Client: My target is a bacterial metallo-beta-lactamase domain-containing protein: MIAHLTPGHTKGCTTWTTKIRDGKKIYDVVFVGSQSVLDYKFVGQESYPGITSDFERSFALLNHLPCDIFLASHGSFFHFVKKHEGLLRGDANAFIDPDGYKTYLRESEHEFRNKVAQQKTAQK

My starting antibody Fv is: VH: QVQLQESGPGLVKPSETLSLTCAVSGHSDEFFIIWGWIRQPPGRGLEWIGSIIGGESTNTNPSLKSRATISVDTSKNQFSLKLNSVTAADTAVYYCARSVFLMLFGFYWGQGTLVTVSS VL: DIQLTQSPSFLSASVGDRVTIICRASQGFEFFRAWYQQKPGKAPKLLIYAASFLASGVPSRFSGSGSGTEFTLTISSLQPEDFATYYCQQSTFLSTTFGQGTKVEIK

In silico complex, binder last:
Amino acid sequence: MIAHLTPGHTKGCTTWTTKIRDGKKIYDVVFVGSQSVLDYKFVGQESYPGITSDFERSFALLNHLPCDIFLASHGSFFHFVKKHEGLLRGDANAFIDPDGYKTYLRESEHEFRNKVAQQKTAQK
Amino acid sequence: QVQLQESGPGLVKPSETLSLTCAVSGHSDEFFIIWGWIRQPPGRGLEWIGSIIGGESTNTNPSLKSRATISVDTSKNQFSLKLNSVTAADTAVYYCARSVFLMLFGFYWGQGTLVTVSS
Amino acid sequence: DIQLTQSPSFLSASVGDRVTIICRASQGFEFFRAWYQQKPGKAPKLLIYAASFLASGVPSRFSGSGSGTEFTLTISSLQPEDFATYYCQQSTFLSTTFGQGTKVEIK
Repeated sequence: MIAHLTPGHTKGCTTWTTKIRDGKKIYDVVFVGSQSVLDYKFVGQESYPGITSDFERSFALLNHLPCDIFLASHGSFFHFVKKHEGLLRGDANAFIDPDGYKTYLRESEHEFRNKVAQQKTAQK
Repeated sequence: QVQLQESGPGLVKPSETLSLTCAVSGHSDEFFIIWGWIRQPPGRGLEWIGSIIGGESTNTNPSLKSRATISVDTSKNQFSLKLNSVTAADTAVYYCARSVFLMLFGFYWGQGTLVTVSS
Repeated sequence: DIQLTQSPSFLSASVGDRVTIICRASQGFEFFRAWYQQKPGKAPKLLIYAASFLASGVPSRFSGSGSGTEFTLTISSLQPEDFATYYCQQSTFLSTTFGQGTKVEIK
């Protein structure tokens, strides 16, 4: 298990990675620390000092992590209910979802950049 | 259904090594299995000892980390616990357990075996 | 490390009562939560996994709920076979923690 500091959502937000073996295959597992972009202040008096740069560095790091299986603290972030149903139907690969990991990161980063842009406009 | 059966000596002398094996039988469609050891001192609560993930990655209770070793033998369909330098405080019922997807599905437990540490 | 405080430690109840057991965690990994039932001389039995999903063969009178740092086990109408000790569990990727237990006794 490897800890990666991925602050932004909270100052102490942490992402964990491990490799797991299932038969002869090795899978990269990422437990993603929440990347939810709440109503933070990014421009001017930041919600905490450095939150904007923290989100930027965290997205850069997260995009570099190899991922076959991503999990999070909330099941909806990785579509647990749908994947769980797939497993019960006998889909051995229901939780293997590297594209879902990339999509989660892309959507979270998009939300972050939108809020920064909106706040820059409002600061005028 | 997967069946778990603990085995090992019921009596261990102080300062020696407690050694247990869990035999796994039956078939399951479940994936990313975690093997774990949990103990329960008589009349007391449950204490997680440690888990092994994917046959390679071990996580151990910090209070036992220097003394506990968990291993898997896939050729025998077994996993093991060694606990070094035991004292009377290590007297407990020891359970082997199985979970899936990094404990998302909880533990399914063996029957348990009492290990007494006594002179 | 996650710490769990389970309450109450003891609960006296009658058949048909609604029973609620609370577990409070120092940090929340909401999907890494489970509940177990243990009868004397027996191994723990899984009741609830992933916070709110019933394990196979568990009666629908059992339910799990909660968010953030607090999660609960509810028995909607207590039956004679439900007198047991109940444990909550929460895991991280580093460790697994159990609550201290709640003994449910006949009133």

Which site are we discussing?

Consultant: A largely hydrophobic surface, with W16, I20, F31, I69 and L71 on strands, F78 and F80 in a helical region, and polar groups such as T18, D22 and S73. Unprefixed residues are the target's; H: and L: mark the antibody's heavy and light chains, each numbered sequentially. All structures and binding effects here are predictions, not experimental findings.

Client: What's the binding outcome of H:F31I with H:L104T?

Consultant: No meaningful predicted shift. CDR-H1 loses a ring and CDR-H3 gains a hydroxyl, but neither this mutant nor the start has a reliable placement on the target. The start remains our template, the best design so far.

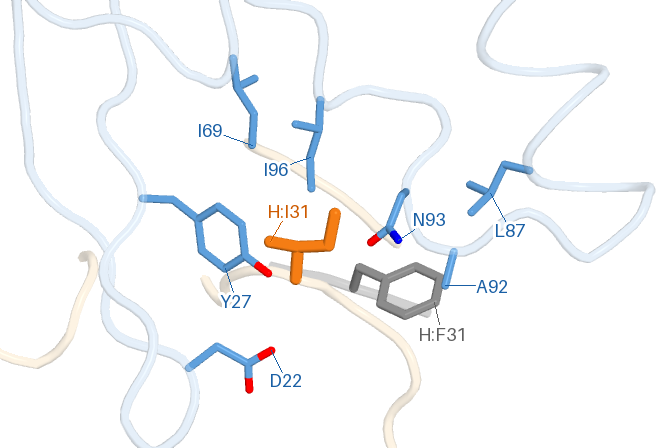
H:F31I near D22, Y27 and A92, with the old side chain gray, the new orange and target residues blue. Throughout, dashed lines are the polar contacts of just the one model drawn; the text follows the consensus of the predictions, so the two can differ.

Client: Is H:L102D with L:F53D and L:F93R a gain, a loss or neutral?

Consultant: A predicted loss. Three hydrophobic loop residues become charged, which may suit a greasy surface poorly, though no dependable contacts show that.

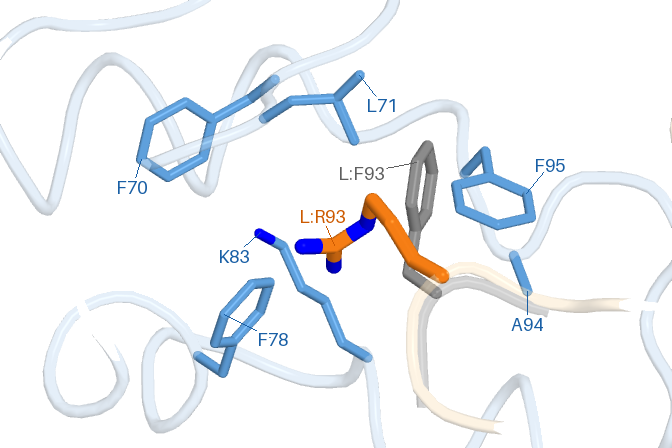
L:F93R near L71, F78 and F95, with the old binder laid onto the new pose.

Client: Does H:F32Y with L:F32L weaken binding?

Consultant: Yes, in the model. CDR-H1 gains a hydroxyl and CDR-L1 loses a ring; with the pose uncertain, the cause is unclear.

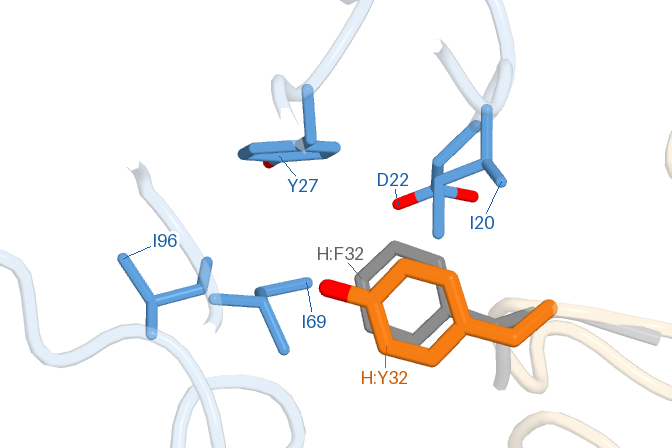
H:F32Y beside I20, D22 and Y27.

Client: What comes of L:Y49L with L:F93W?

Consultant: A predicted reduction. A framework tyrosine becomes aliphatic and a CDR-L3 ring grows, without settling the antibody into place.

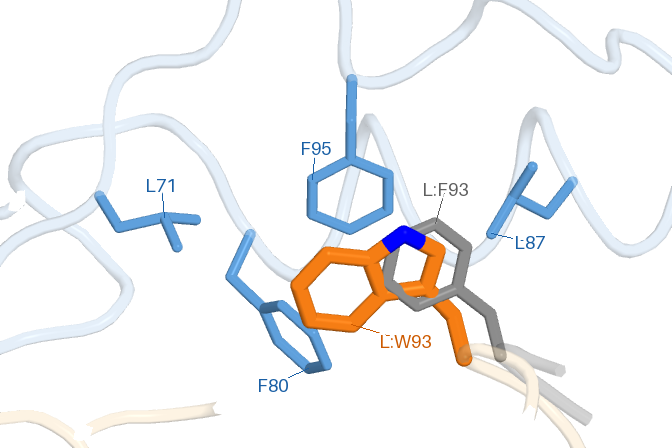
L:F93W near L71, F80 and F95, with the old binder overlaid on the new pose.

Client: How would you label L:S91G with L:F93P?

Consultant: Neutral, as computed, so neither is kept. Glycine loosens a backbone and proline restricts it, but this CDR-L3 pair leaves the docking unresolved.

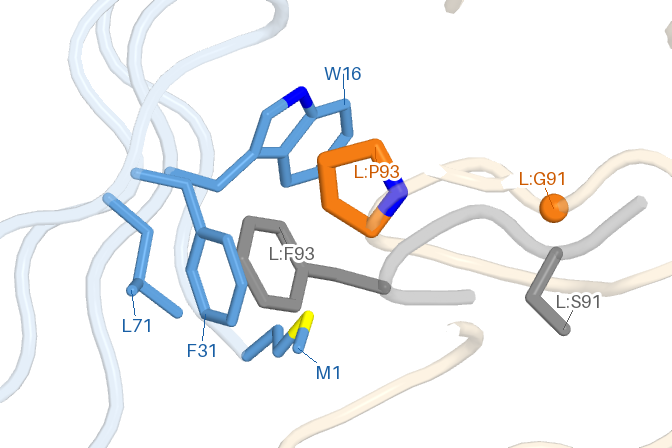
L:F93P and L:S91G near M1, W16 and F31.

Client: Does H:F105H with L:Y49S hurt binding?

Consultant: Yes, it is predicted to. Both trim hydrophobic surface, in CDR-H3 and the light framework, but I can't tie that to particular contacts.

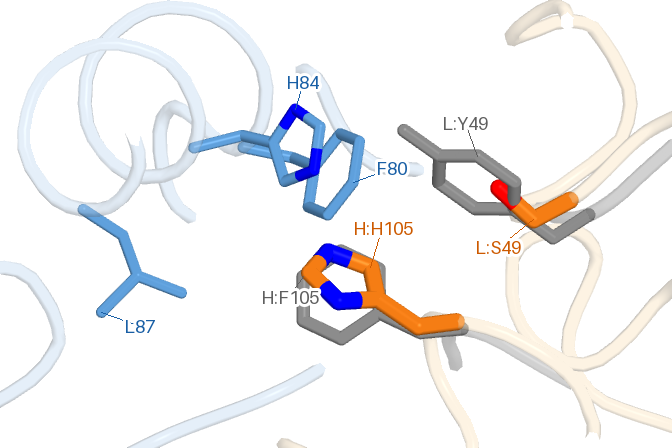
H:F105H and L:Y49S near F80, H84 and L87.

Client: What's the outcome of L:G28M with L:F53M?

Consultant: Lower predicted binding. Methionines replace a flexible CDR-L1 glycine and a flat CDR-L2 ring, and the placement stays doubtful.

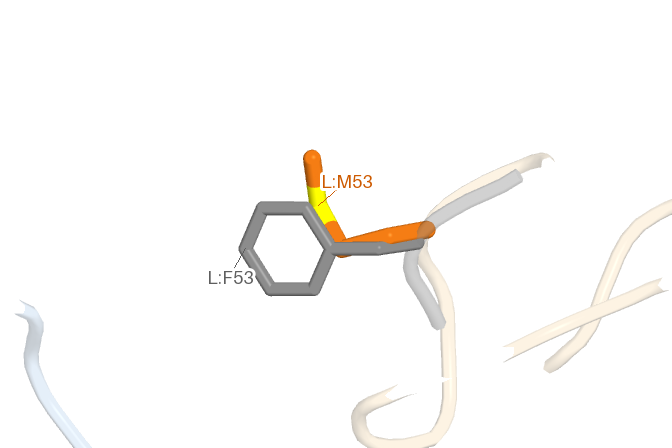
L:F53M, with the old binder overlaid on the new pose and no target residue close enough to draw.

Client: Gain, loss or neutral for H:G54W with L:F31S?

Consultant: A modelled loss. CDR-H2 gains bulk where it had no side chain, while CDR-L1 gives up a ring. Either could be responsible.

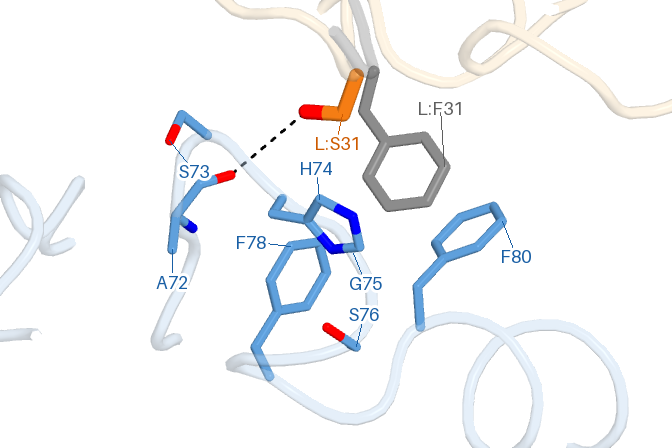
L:F31S near S73, F78 and F80.

Client: Is binding weaker with H:G54E and L:L94M?

Consultant: Yes, by prediction. Both mutants replacing H:G54 fare worse, so that loop may prefer glycine, but each carries another mutation.

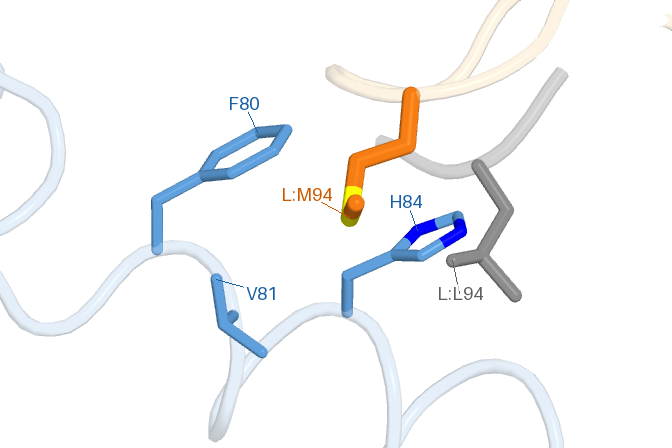
L:L94M near F80, V81 and H84, with the old binder superposed on the new pose.

Client: What happens with H:I53H, L:F31R and L:F32L?

Consultant: A computed reduction. CDR-H2 becomes more polar and CDR-L1 loses two adjacent rings, with no trustworthy pose to explain the result. The template is still the start.

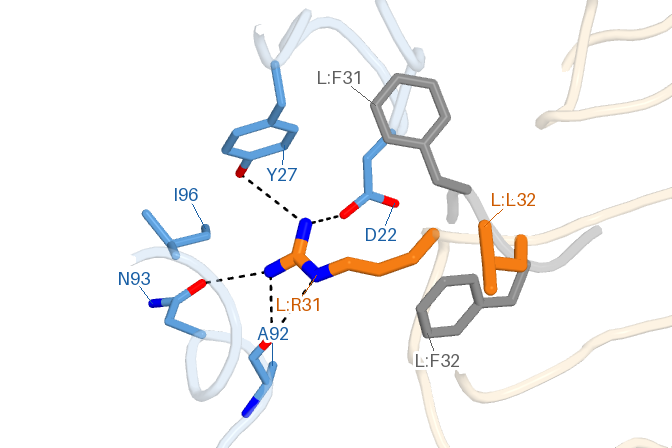
L:F31R and L:F32L near D22, Y27 and A92, with the old binder superposed on the new pose.

Client: How do you class H:N59F with L:F93P?

Consultant: A predicted gain, and the new template. A credible pose emerges: H:F59 in CDR-H2 rests against M1, while L:P93 nestles against M1, W16 and F31. Both rings plausibly suit this nonpolar patch. The same proline gave no gain alongside L:S91G, so I can't credit it alone.

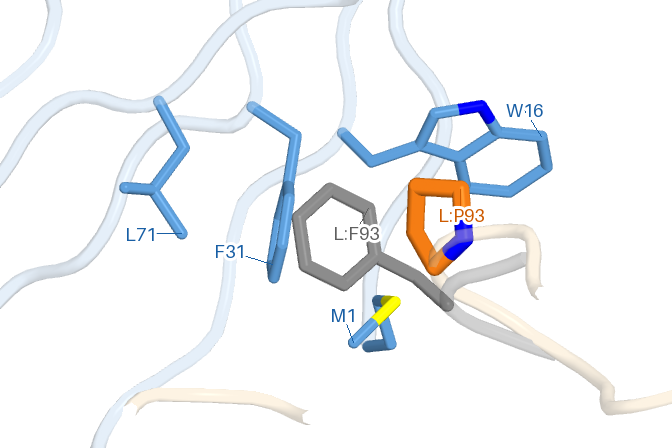
L:F93P beside M1, W16 and F31.

Client: Do H:S57T, L:Y49D and L:L94A weaken binding?

Consultant: Yes, the model says so, and the pose becomes uncertain again. In the template, H:S57 grazes T18 and K19, L:Y49 lies against H84 and hydrogen-bonds to it, and L:L94 contacts M1 and W16. The shorter aspartate and alanine probably cannot preserve that packing, though no mutation is isolated.

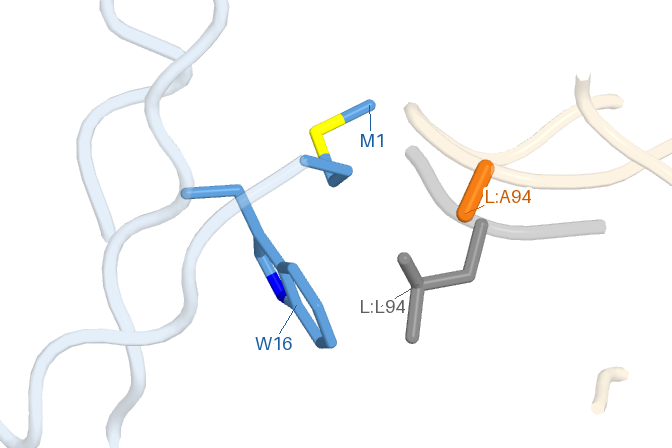
L:L94A beside M1 and W16.

Client: What's the binding outcome of H:F31S with H:S57Q?

Consultant: No meaningful computed shift, so the template stands. H:S31 hydrogen-bonds to D22, replacing the ring's packing against D22 and A92. The longer H:Q57 turns a glancing contact into a hydrogen bond with T18. New polar bonds may roughly offset lost packing.

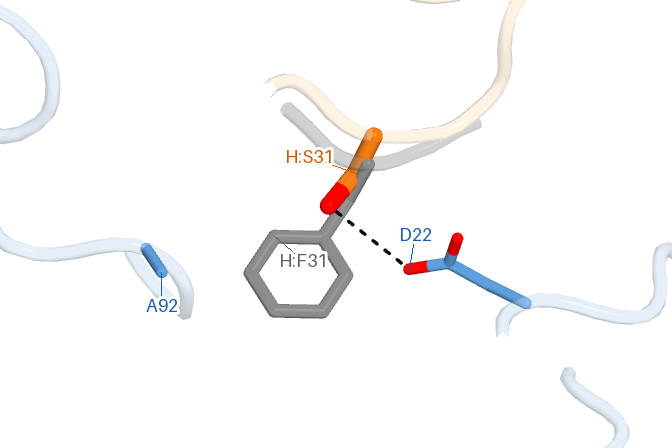
H:F31S beside D22 and A92.

Client: Gain, loss or neutral for H:F31S and H:S57Q together with H:V100N?

Consultant: A predicted gain, and all three enter the template. H:Q57 again bonds to T18, H:S31 only brushes D22 and A92, and the H:F32 backbone gains a hydrogen bond to D22. The sole difference from the previous mutant is H:V100N, yet neither valine nor asparagine keeps contact with the target. It may act by reshaping CDR-H3 and its neighbors.

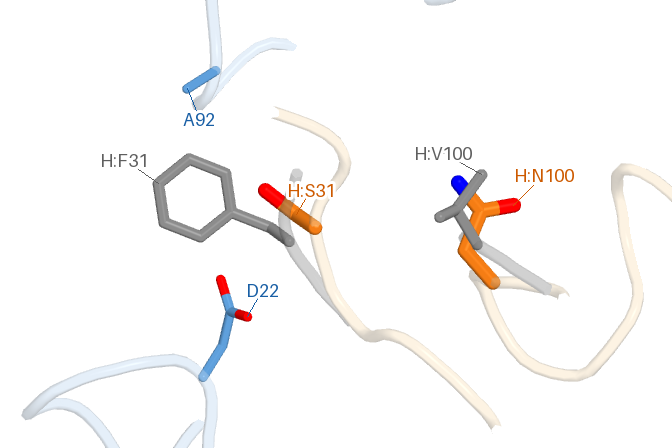
H:F31S and H:V100N, shown with D22 and A92.

Client: Does H:F101R with H:L102Y weaken binding?

Consultant: Yes, as modelled. In the template, H:F101 meets F95, and H:L102 meets I20 and F31. The arginine merely skims L87 and A92, and the tyrosine sits against I69. The H:F32 backbone bond to D22 also disappears, as does L:F31 packing against S73 and F78. Charge and extra bulk on this hydrophobic patch may unseat other loops. Neither mutation is kept.

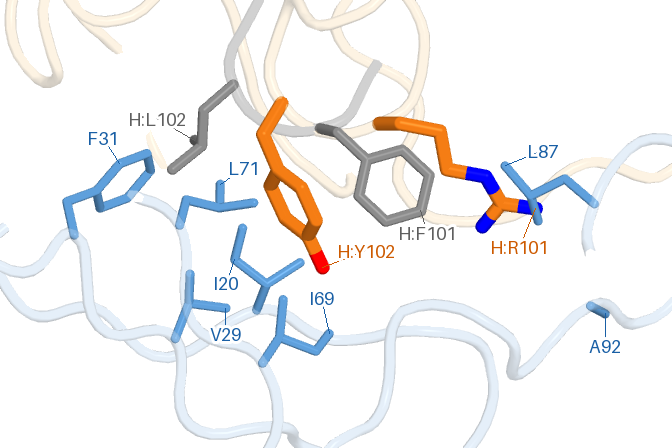
H:L102Y and H:F101R among I20, F31, I69, L87 and A92.

Client: What comes of H:S99G with H:G106F?

Consultant: A large predicted improvement, making this the template. Neither position holds a lasting target contact before or after, so the effect is probably through CDR-H3's shape. H:M103 takes over from H:L104 against F80, L:F29 reaches V32, and H:Q57 hydrogen-bonds to the M1 backbone, while L:E30 loses its hydrogen bond to H74. The credit belongs to the pair.

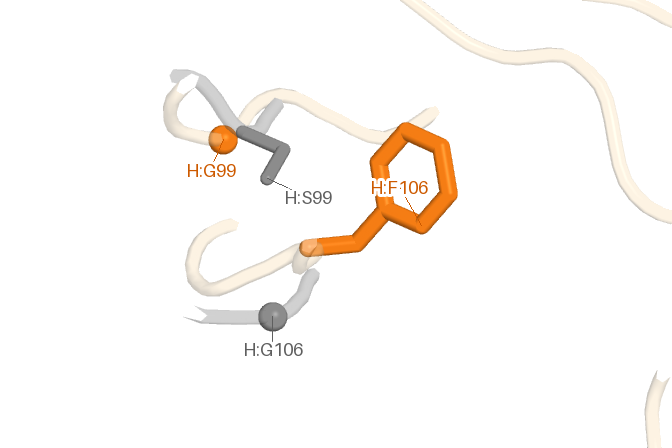
H:S99G and H:G106F, with no target residue near enough to draw.

Client: How would you label H:F32Y with H:F101V and H:M103H?

Consultant: A large predicted loss, so the template stays. H:Y32 keeps its packing and adds I20, but lacks the backbone bond to D22. H:F101 now lies against I20 and F31, and valine reaches only I20. H:M103 spans F80 and H84, and histidine retains only F80. L:F29 also lets go of F31, V32 and A72, although L:E30 and L:F31 pick up H74. Thinner hydrophobic coverage is a plausible cause, but I can't apportion it.

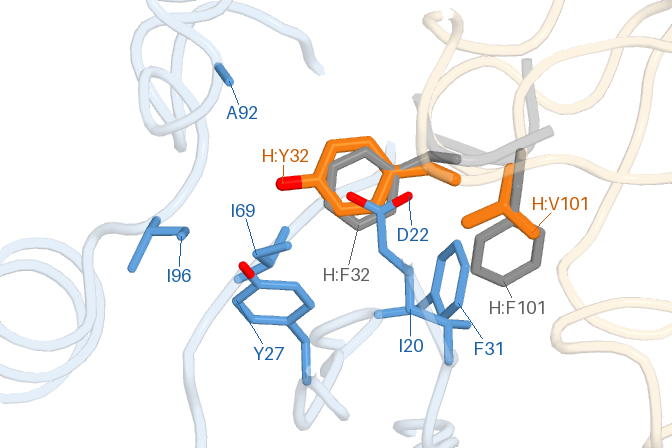
H:F32Y and H:F101V among I20, D22, Y27, F31 and I69.

Client: Which design is best overall?

Consultant: The one carrying H:F31S, H:S57Q, H:N59F, H:S99G, H:V100N, H:G106F and L:F93P: VH: QVQLQESGPGLVKPSETLSLTCAVSGHSDESFIIWGWIRQPPGRGLEWIGSIIGGEQTFTNPSLKSRATISVDTSKNQFSLKLNSVTAADTAVYYCARGNFLMLFFFYWGQGTLVTVSS VL: DIQLTQSPSFLSASVGDRVTIICRASQGFEFFRAWYQQKPGKAPKLLIYAASFLASGVPSRFSGSGSGTEFTLTISSLQPEDFATYYCQQSTPLSTTFGQGTKVEIK

It is predicted to bind far better than the start, with a confidently modelled interface.

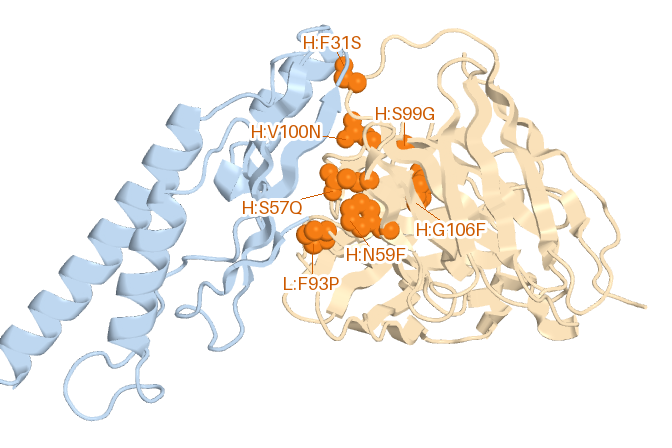
The final complex, with the target pale blue, the binder pale orange and side chains that differ from the start as orange spheres.

Client: So what does this target want from a binder?

Consultant: The predictions favor broad hydrophobic coverage. On the strands, H:F32, H:I53, H:F101, H:L102 and L:F32 supply aromatic and branched side chains for I20, Y27, F31, I69 and L71. H:F59 covers M1, while nonpolar L:P93 and L:L94 cover both M1 and W16. H:M103, L:F31 and L:F53 gather around F80, and L:F29 lies along V32, A72 and S73.

Around that packing, they favor matched polar partners: H:S31 and the H:F32 backbone for D22, H:Q57 for T18 and nearby backbone, acidic H:E56 for R21, L:Y49 for H84, and the CDR-L1 backbone for that of S73. They also favor H:G99, H:N100 and H:F106, which seem to support CDR-H3 without steady target contact.

They disfavor combinations that put charge into the hydrophobic loop positions, shrink H:F101, or shorten L:Y49 and L:L94. Since those mutations come in groups, the warnings are firmer for the combinations than for any single residue.